Side-chain edits in a minibinder against Kytococcus 3-hydroxyacyl-CoA dehydrogenase

The site on this Kytococcus 3-hydroxyacyl-CoA dehydrogenase posed a problem of mixed chemistry. Its β-strands displayed small nonpolar side chains among arginines, glutamates and threonines, so a binder had to cover greasy patches while accommodating the polar groups beside them. The starting design, a 78-residue minibinder, approached with two helices and nearby loops. All structures and binding effects here were computed, not measured, and may be mistaken.

Target sequence: MRAQQGAAEIGFFDRQPTSTADLSPALPWAAHLSRSIIEVMEGSRDPQQLTRWVAPDILTRLARRNALSRRFGTATGATGVRTVRACHVRDGIVEVTAVVVIRNQVRALALRLEGLDGRWLLTVLEVG

Starting binder: SPDDYSPEERRALAGIYRRQFLRPGPEAAADPGVNPDAVREFVRVALSFMTPEQARALRRFLSRFALFRRILRQIDAE

Structure prediction before any mutation:
């Protein structure tokens, strides 16, 4: 007899690693995500737009930074991604390094992307 | 190449690379599923943005782990 647990009961907690081969190209995605992150940080993007793509603890950090930026006015000066470099350290895990500009200030980002449930999820964010 | 970046950009990258190696993760890099060529390139790039003092500190830290000792030897042989 083959027993299978009901999909509804295990699906909520079944986070399945996704192979790199089954995901969108990491580098273009990392560039897009980096731009979205710095726009949230400067106050011009709603952090809730990142809910599906960013781990909860990181989203909380970004929401706090966003609230502070919105409270003290809109960003002035250039904001954008200068360069992005990706290192596929293992199947389904990419370490990303980016040079960005936030309100005319050069900053660096480090991102870890993990393939989970068919998408790249940001699991580590460092801002330099 | 570090020469493609302004001094400000190089300092920012050196800082972020240093933090990437100091967070918990060297054990995960030793995971059998790790791509050693990708990790070697990551280490090579990180070191290329560091001052000699920073590079010595990172090399000392990484030398605590067998995988990274092998990686550093490979980089030095290049």
């Amino acid at each position: 007899m083959r027993a299978q647990q009901g999909a509804a009961e295990i699906g909520f907690f079944d986070r399945q690693p996704t192979s790199t081969a089954d995901l969108s190209p990491a580098l273009p995605w990392a560039a897009h995500l980096s731009r979205s992150i710095i726009e949230v940080m400067e106050g011009s993007r709603d952090p809730q737009q990142l809910t599906r793509w960013v781990a909860p603890d990181i989203l909380t950090r970004l929401a706090r930074r966003n609230a502070l930026s919105r409270r003290f006015g809109t960003a002035t000066g250039a904001t954008g991604v200068r360069t992005v470099r990706a290192c596929h350290v293992r199947d389904g895990i990419v370490e990303v390094t980016a040079v960005v500009v936030i309100r005319n200030q050069v900053r660096a980002l480090a991102l870890r992307l993990e393939g989970l449930d068919g998408r790249w999820l940001l699991t580590v964010l460092e801002v330099g | 190449s570090p020469d493609d970046y302004s001094p400000e950009e190089r300092r920012a990258l050196a800082g972020i690379y240093r933090r990437q190696f100091l967070r918990p993760g060297p054990e995960a890099a030793a995971d059998p599923g790790v791509n050693p060529d990708a990790v070697r390139e990551f280490v090579r790039v990180a070191l290329s943005f560091m001052t000699p003092e920073q590079a010595r500190a990172l090399r000392r830290f990484l030398s605590r782990f067998a995988l990274f000792r092998r990686i550093l030897r490979q980089i030095d042989a290049e």

Each round made one edit to the incumbent, the best binder up to that point.

Round 1. G33Y put an aromatic ring on a binder loop, where glycine had only grazed target R90. Relative to the incumbent, the edit weakened the predicted association. The variant could not be placed on the target with confidence. The loop may have needed glycine's backbone freedom, or lacked room for tyrosine.

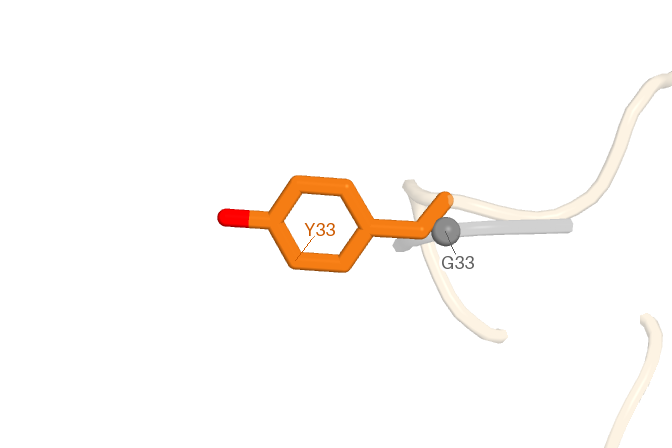
G33Y, with no target residue near enough to draw; close-ups show the old side chain in gray, the new in orange and target residues in blue. The close-ups each come from a single predicted structure, whose polar contacts are dashed; the text follows the consensus of the predictions, so the two can differ.

Round 2. R18M removed a charge from helix 1, at a position with no persistent target contact. Its predicted binding was judged far better, and the variant became the incumbent. M18 made no lasting contact either, and binder E9 lost its salt bridge to target R82, so the contacts did not explain the gain. An indirect effect on the binder's own fold was possible.

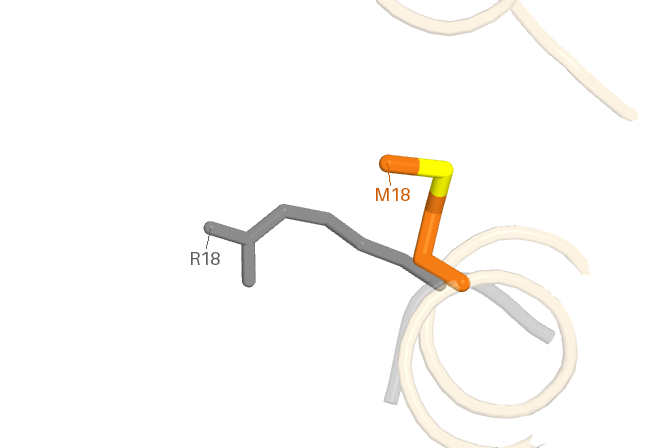
R18M, with no target residue close enough to be shown.

Round 3. I16A shortened a helix 1 side chain that lay across target A108, L109, A110, E126 and V127. According to the prediction, the variant bound far worse than the incumbent. Alanine reached only A108. Binder A12 and L13 picked up contacts nearby, while Y5 left target T83. The small, flat residues of this patch probably needed more nonpolar cover than a methyl group supplied.

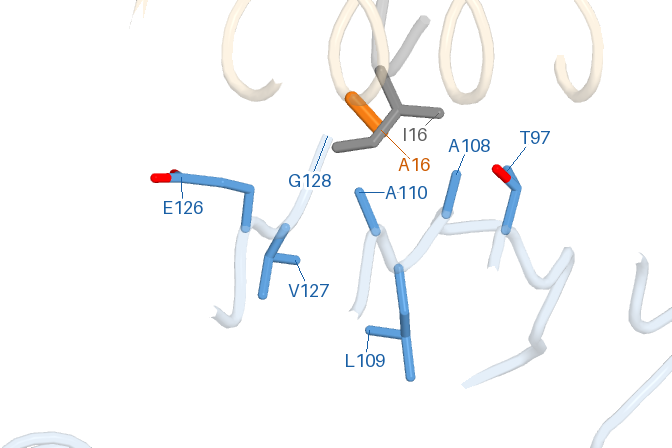
I16A beside target A108, L109, A110, E126 and V127.

Round 4. E8Y replaced a helix 1 glutamate that rested against target V106. The edit greatly weakened the modelled association, and no reliable bound arrangement emerged. A bulky, rigid ring may have been hard to accommodate beside the valine.

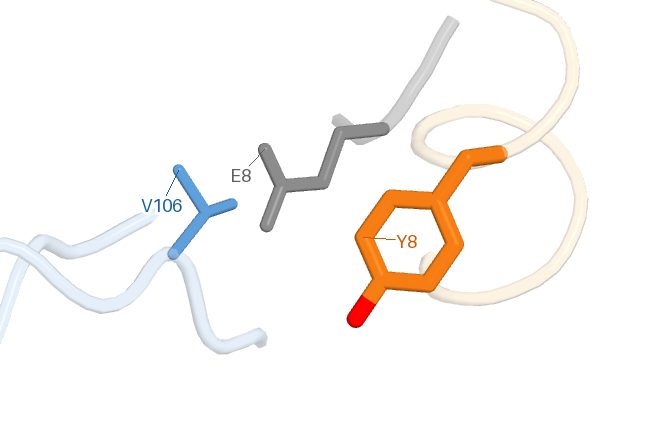
E8Y laid onto the earlier design's pose, beside target V106.

Round 5. F42N exchanged a helix 2 ring, in contact with target C87 and E95, for a small amide. Computed binding was judged equivalent, and the incumbent stayed. N42 still touched C87 and hydrogen-bonded to target R85 and E95. Elsewhere, the E9 salt bridge to target R82 and a Y17 hydrogen bond to target T97 returned, while Q20 left target A110. Polar bonds plausibly compensated for the lost aromatic surface.

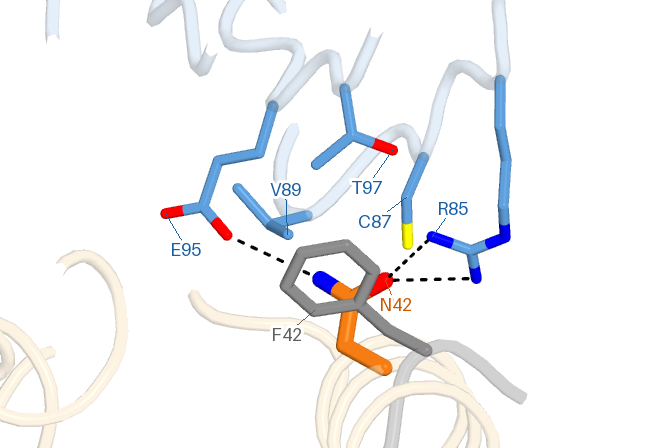
F42N among target R85, C87, V89, E95 and T97.

Round 6. A28L enlarged a helix 1 alanine that had no regular partner on the target. The prediction had this variant binding better than the incumbent, which it replaced. Leucine reached target V89, and the gain probably came from burying more of that nonpolar side chain.

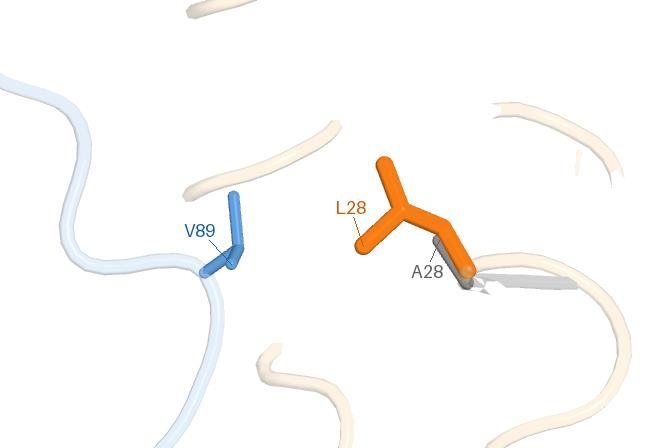
A28L next to target V89.

Round 7. E8A removed the carboxylate and most of the side chain lying against target V106. The edit did not appreciably alter the predicted association and was not kept. Alanine scarcely reached V106, which suggested that neither this contact nor the charge mattered much, and that tyrosine's bulk had been the difficulty in round 4.

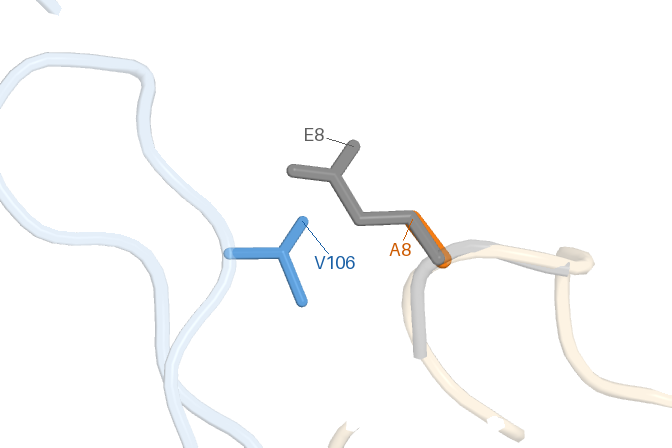
E8A next to target V106.

Round 8. P24I replaced a helix 1 proline that only brushed target E95. Predicted binding was judged better, and the edit joined R18M and A28L in the incumbent. Isoleucine settled against E95, and binder R19 gained contact with target E126. Added packing, presumably on the glutamate's methylenes, could have helped, as could restoring the backbone NH that proline lacks; the edit did not separate the two.

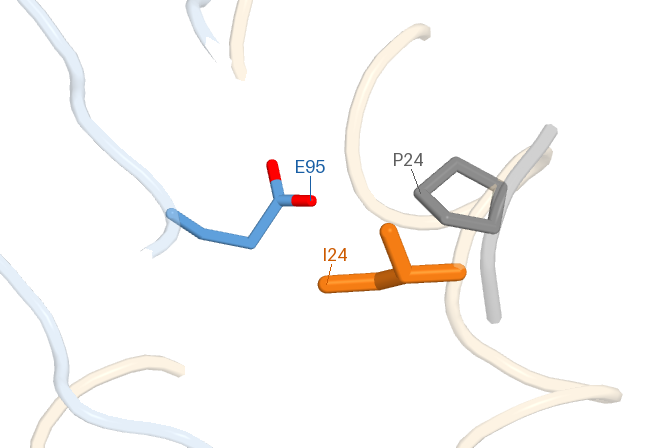
P24I next to target E95.

Round 9. E9K reversed the charge of a helix 1 residue that, in this incumbent, formed a salt bridge with target R82 and lay against target V99 and V106. According to the prediction, the variant bound far worse, and its placement was uncertain. Repulsion between lysine and R82 was the likely cause. The bridge itself may have mattered less, since round 2 had lost it and still improved.

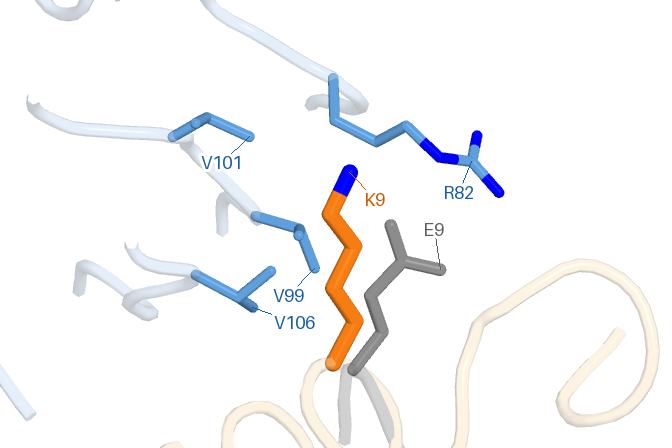
E9K laid onto the earlier design's pose, near target R82, V99, V101 and V106.

Round 10. E8D took one methylene from the glutamate beside target V106. The modelled association was essentially unchanged, so E8 stayed. Aspartate kept the V106 contact. With alanine also tolerated, this position seemed to ask little beyond avoiding a large ring.

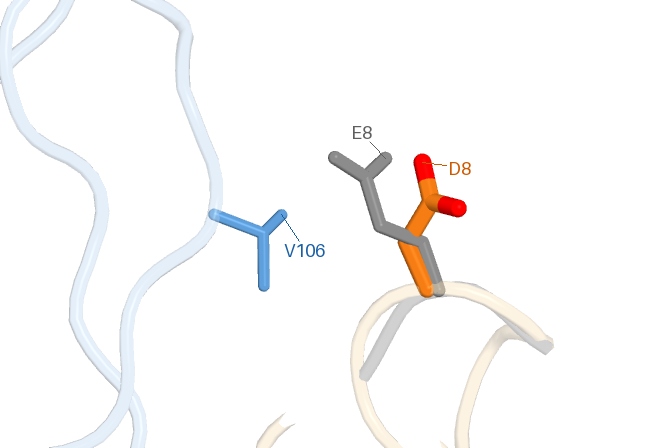
E8D alongside target V106.

Round 11. Q20M replaced a helix 1 amide that by now hydrogen-bonded to target E95, T97 and the V96 backbone, and touched target A110. Computed binding was judged equivalent, and the edit was dropped. Methionine gave up those bonds but packed against E95 and T97. Binder I16 and Y17 gained contacts with T97, and F42 traded target V89 for R85. Packing apparently offset the lost hydrogen bonds, whose net value may have been small because burying an amide costs it its bonds to water.

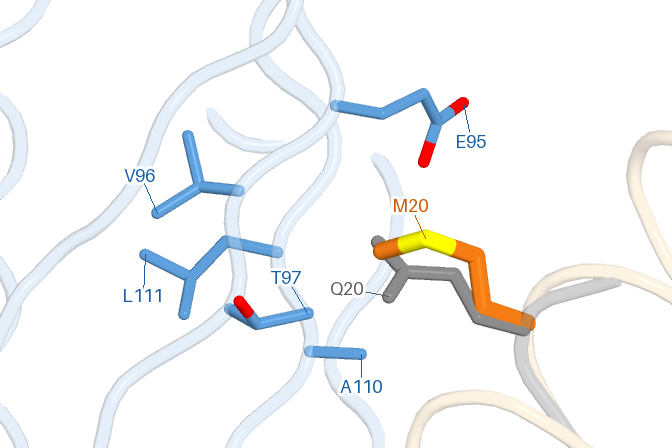
Q20M among target E95, V96, T97, A110 and L111.

Round 12. V45D put an acid on helix 2, where valine leaned on target R85. The variant was predicted to bind about as well as the incumbent and was set aside. D45 formed a salt bridge with R85, and binder Y5 hydrogen-bonded to the same arginine. The ion pair perhaps only repaid the costs of desolvation and of aspartate's poor helix propensity.

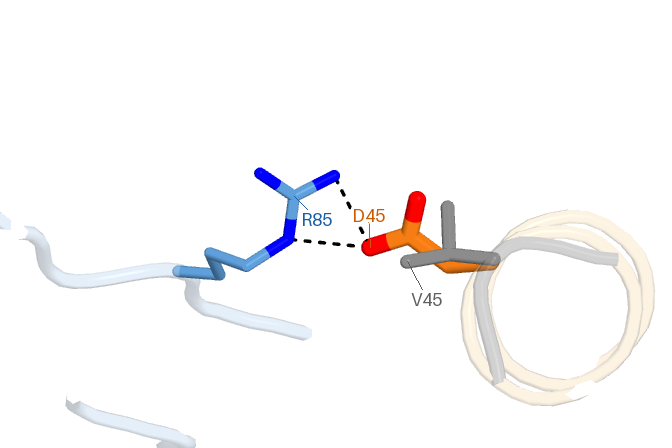
V45D facing target R85.

Round 13. I16V removed one carbon from the isoleucine covering target A108, L109, A110 and E126. The edit left the predicted association about the same, and I16 was retained. Valine held A108 and A110 but lost the other two, and binder R19 no longer packed against E126. Set beside I16A, this suggested that a branched side chain spanning both alanines was sufficient.

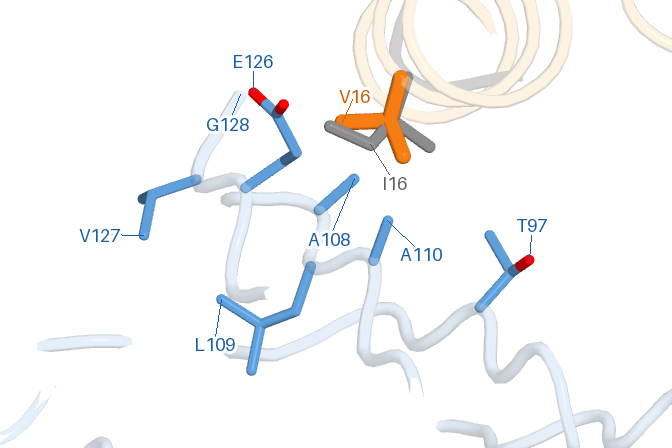
I16V over target A108, L109, A110 and E126.

Round 14. Y5L replaced a tyrosine in the binder's N-terminal loop that lay on target T83 and V99. Modelled binding was judged equivalent, and the incumbent stood. Leucine made only glancing contact with target R82 and T83, so the ring's packing appeared to contribute little.

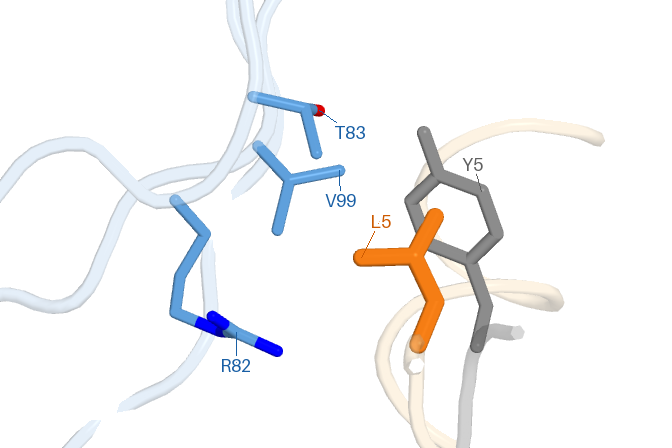
Y5L near target R82, T83 and V99.

Round 15. N35D added a charge to a binder loop residue whose backbone hydrogen-bonded to that of target V89. The prediction did not distinguish the variant from the incumbent, and it was not adopted. The bond persisted with aspartate, as was reasonable for an interaction using only main-chain atoms.

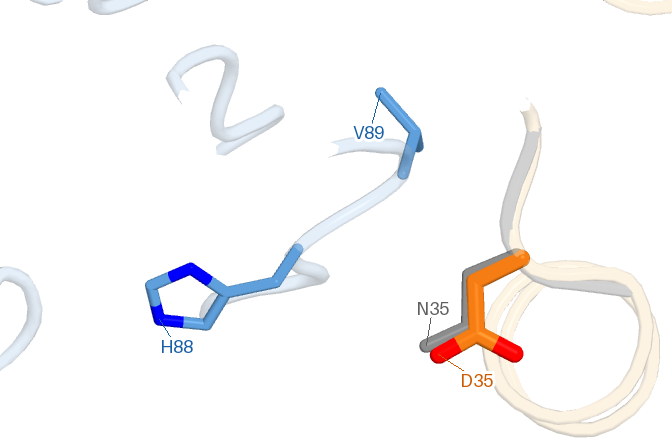
N35D beside target H88 and V89.

Round 16. I16F put an aromatic ring in place of the isoleucine on target A108, L109, A110 and E126. The edit greatly weakened the predicted association and was rejected. Phenylalanine kept all four contacts and added target G128, and binder Y5 and Q20 gained hydrogen bonds to target T83 and E126. However, binder R19 lost its packing on E126 and its bond to the target V127 backbone, and E8 left target V106. The ring probably stood too tall for this patch and shifted helix 1.

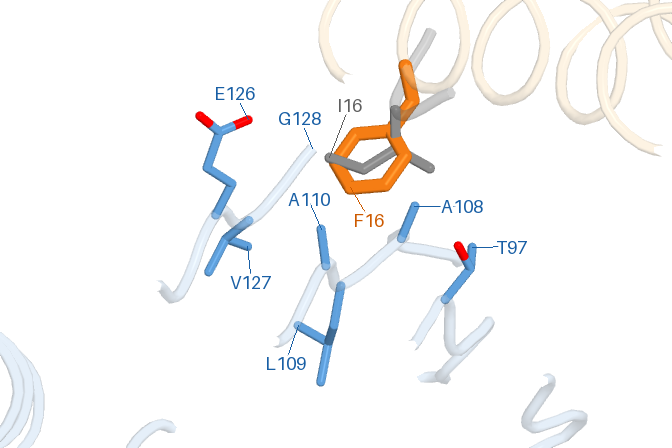
I16F over target A108, L109, A110, E126, V127 and G128.

The best design overall was the round 8 incumbent, R18M/P24I/A28L. It was predicted to bind far better than the starting design, with a confidently modelled interface.

Final binder: SPDDYSPEERRALAGIYMRQFLRIGPELAADPGVNPDAVREFVRVALSFMTPEQARALRRFLSRFALFRRILRQIDAE

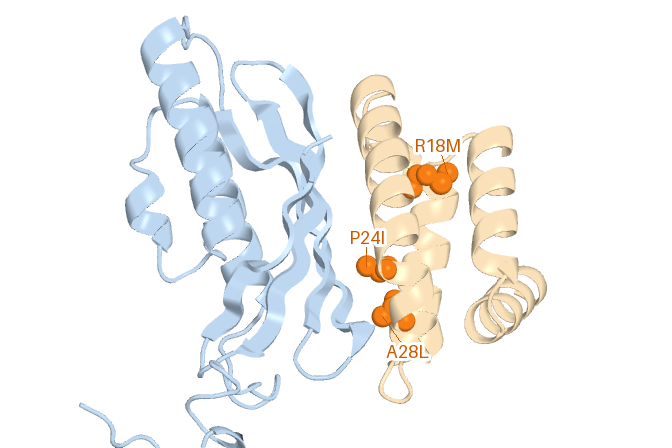
The final complex, with the target in pale blue, the binder in pale orange and the side chains changed by R18M/P24I/A28L as orange spheres.

The predictions favored a medium, branched aliphatic residue at binder position 16, isoleucine or valine, over target A108 and A110. They also favored leucine at 28 against target V89, isoleucine at 24 against target E95, and glutamate over lysine at 9 near target R82. Methionine at 18 gave the largest computed gain, though without a contact to account for it.

The final model also paired binder R19 with target E126, R23 with target E95 and E126, E27 with target R112 and D31 with target R90, but no edit tested these. Positions 20, 42 and 45 accepted either packing or polar bonding, and the swaps at 5 and 35 made little predicted difference. The choices to avoid, by these predictions, were alanine or phenylalanine at 16, a positive charge at 9, and tyrosine at 8 or 33.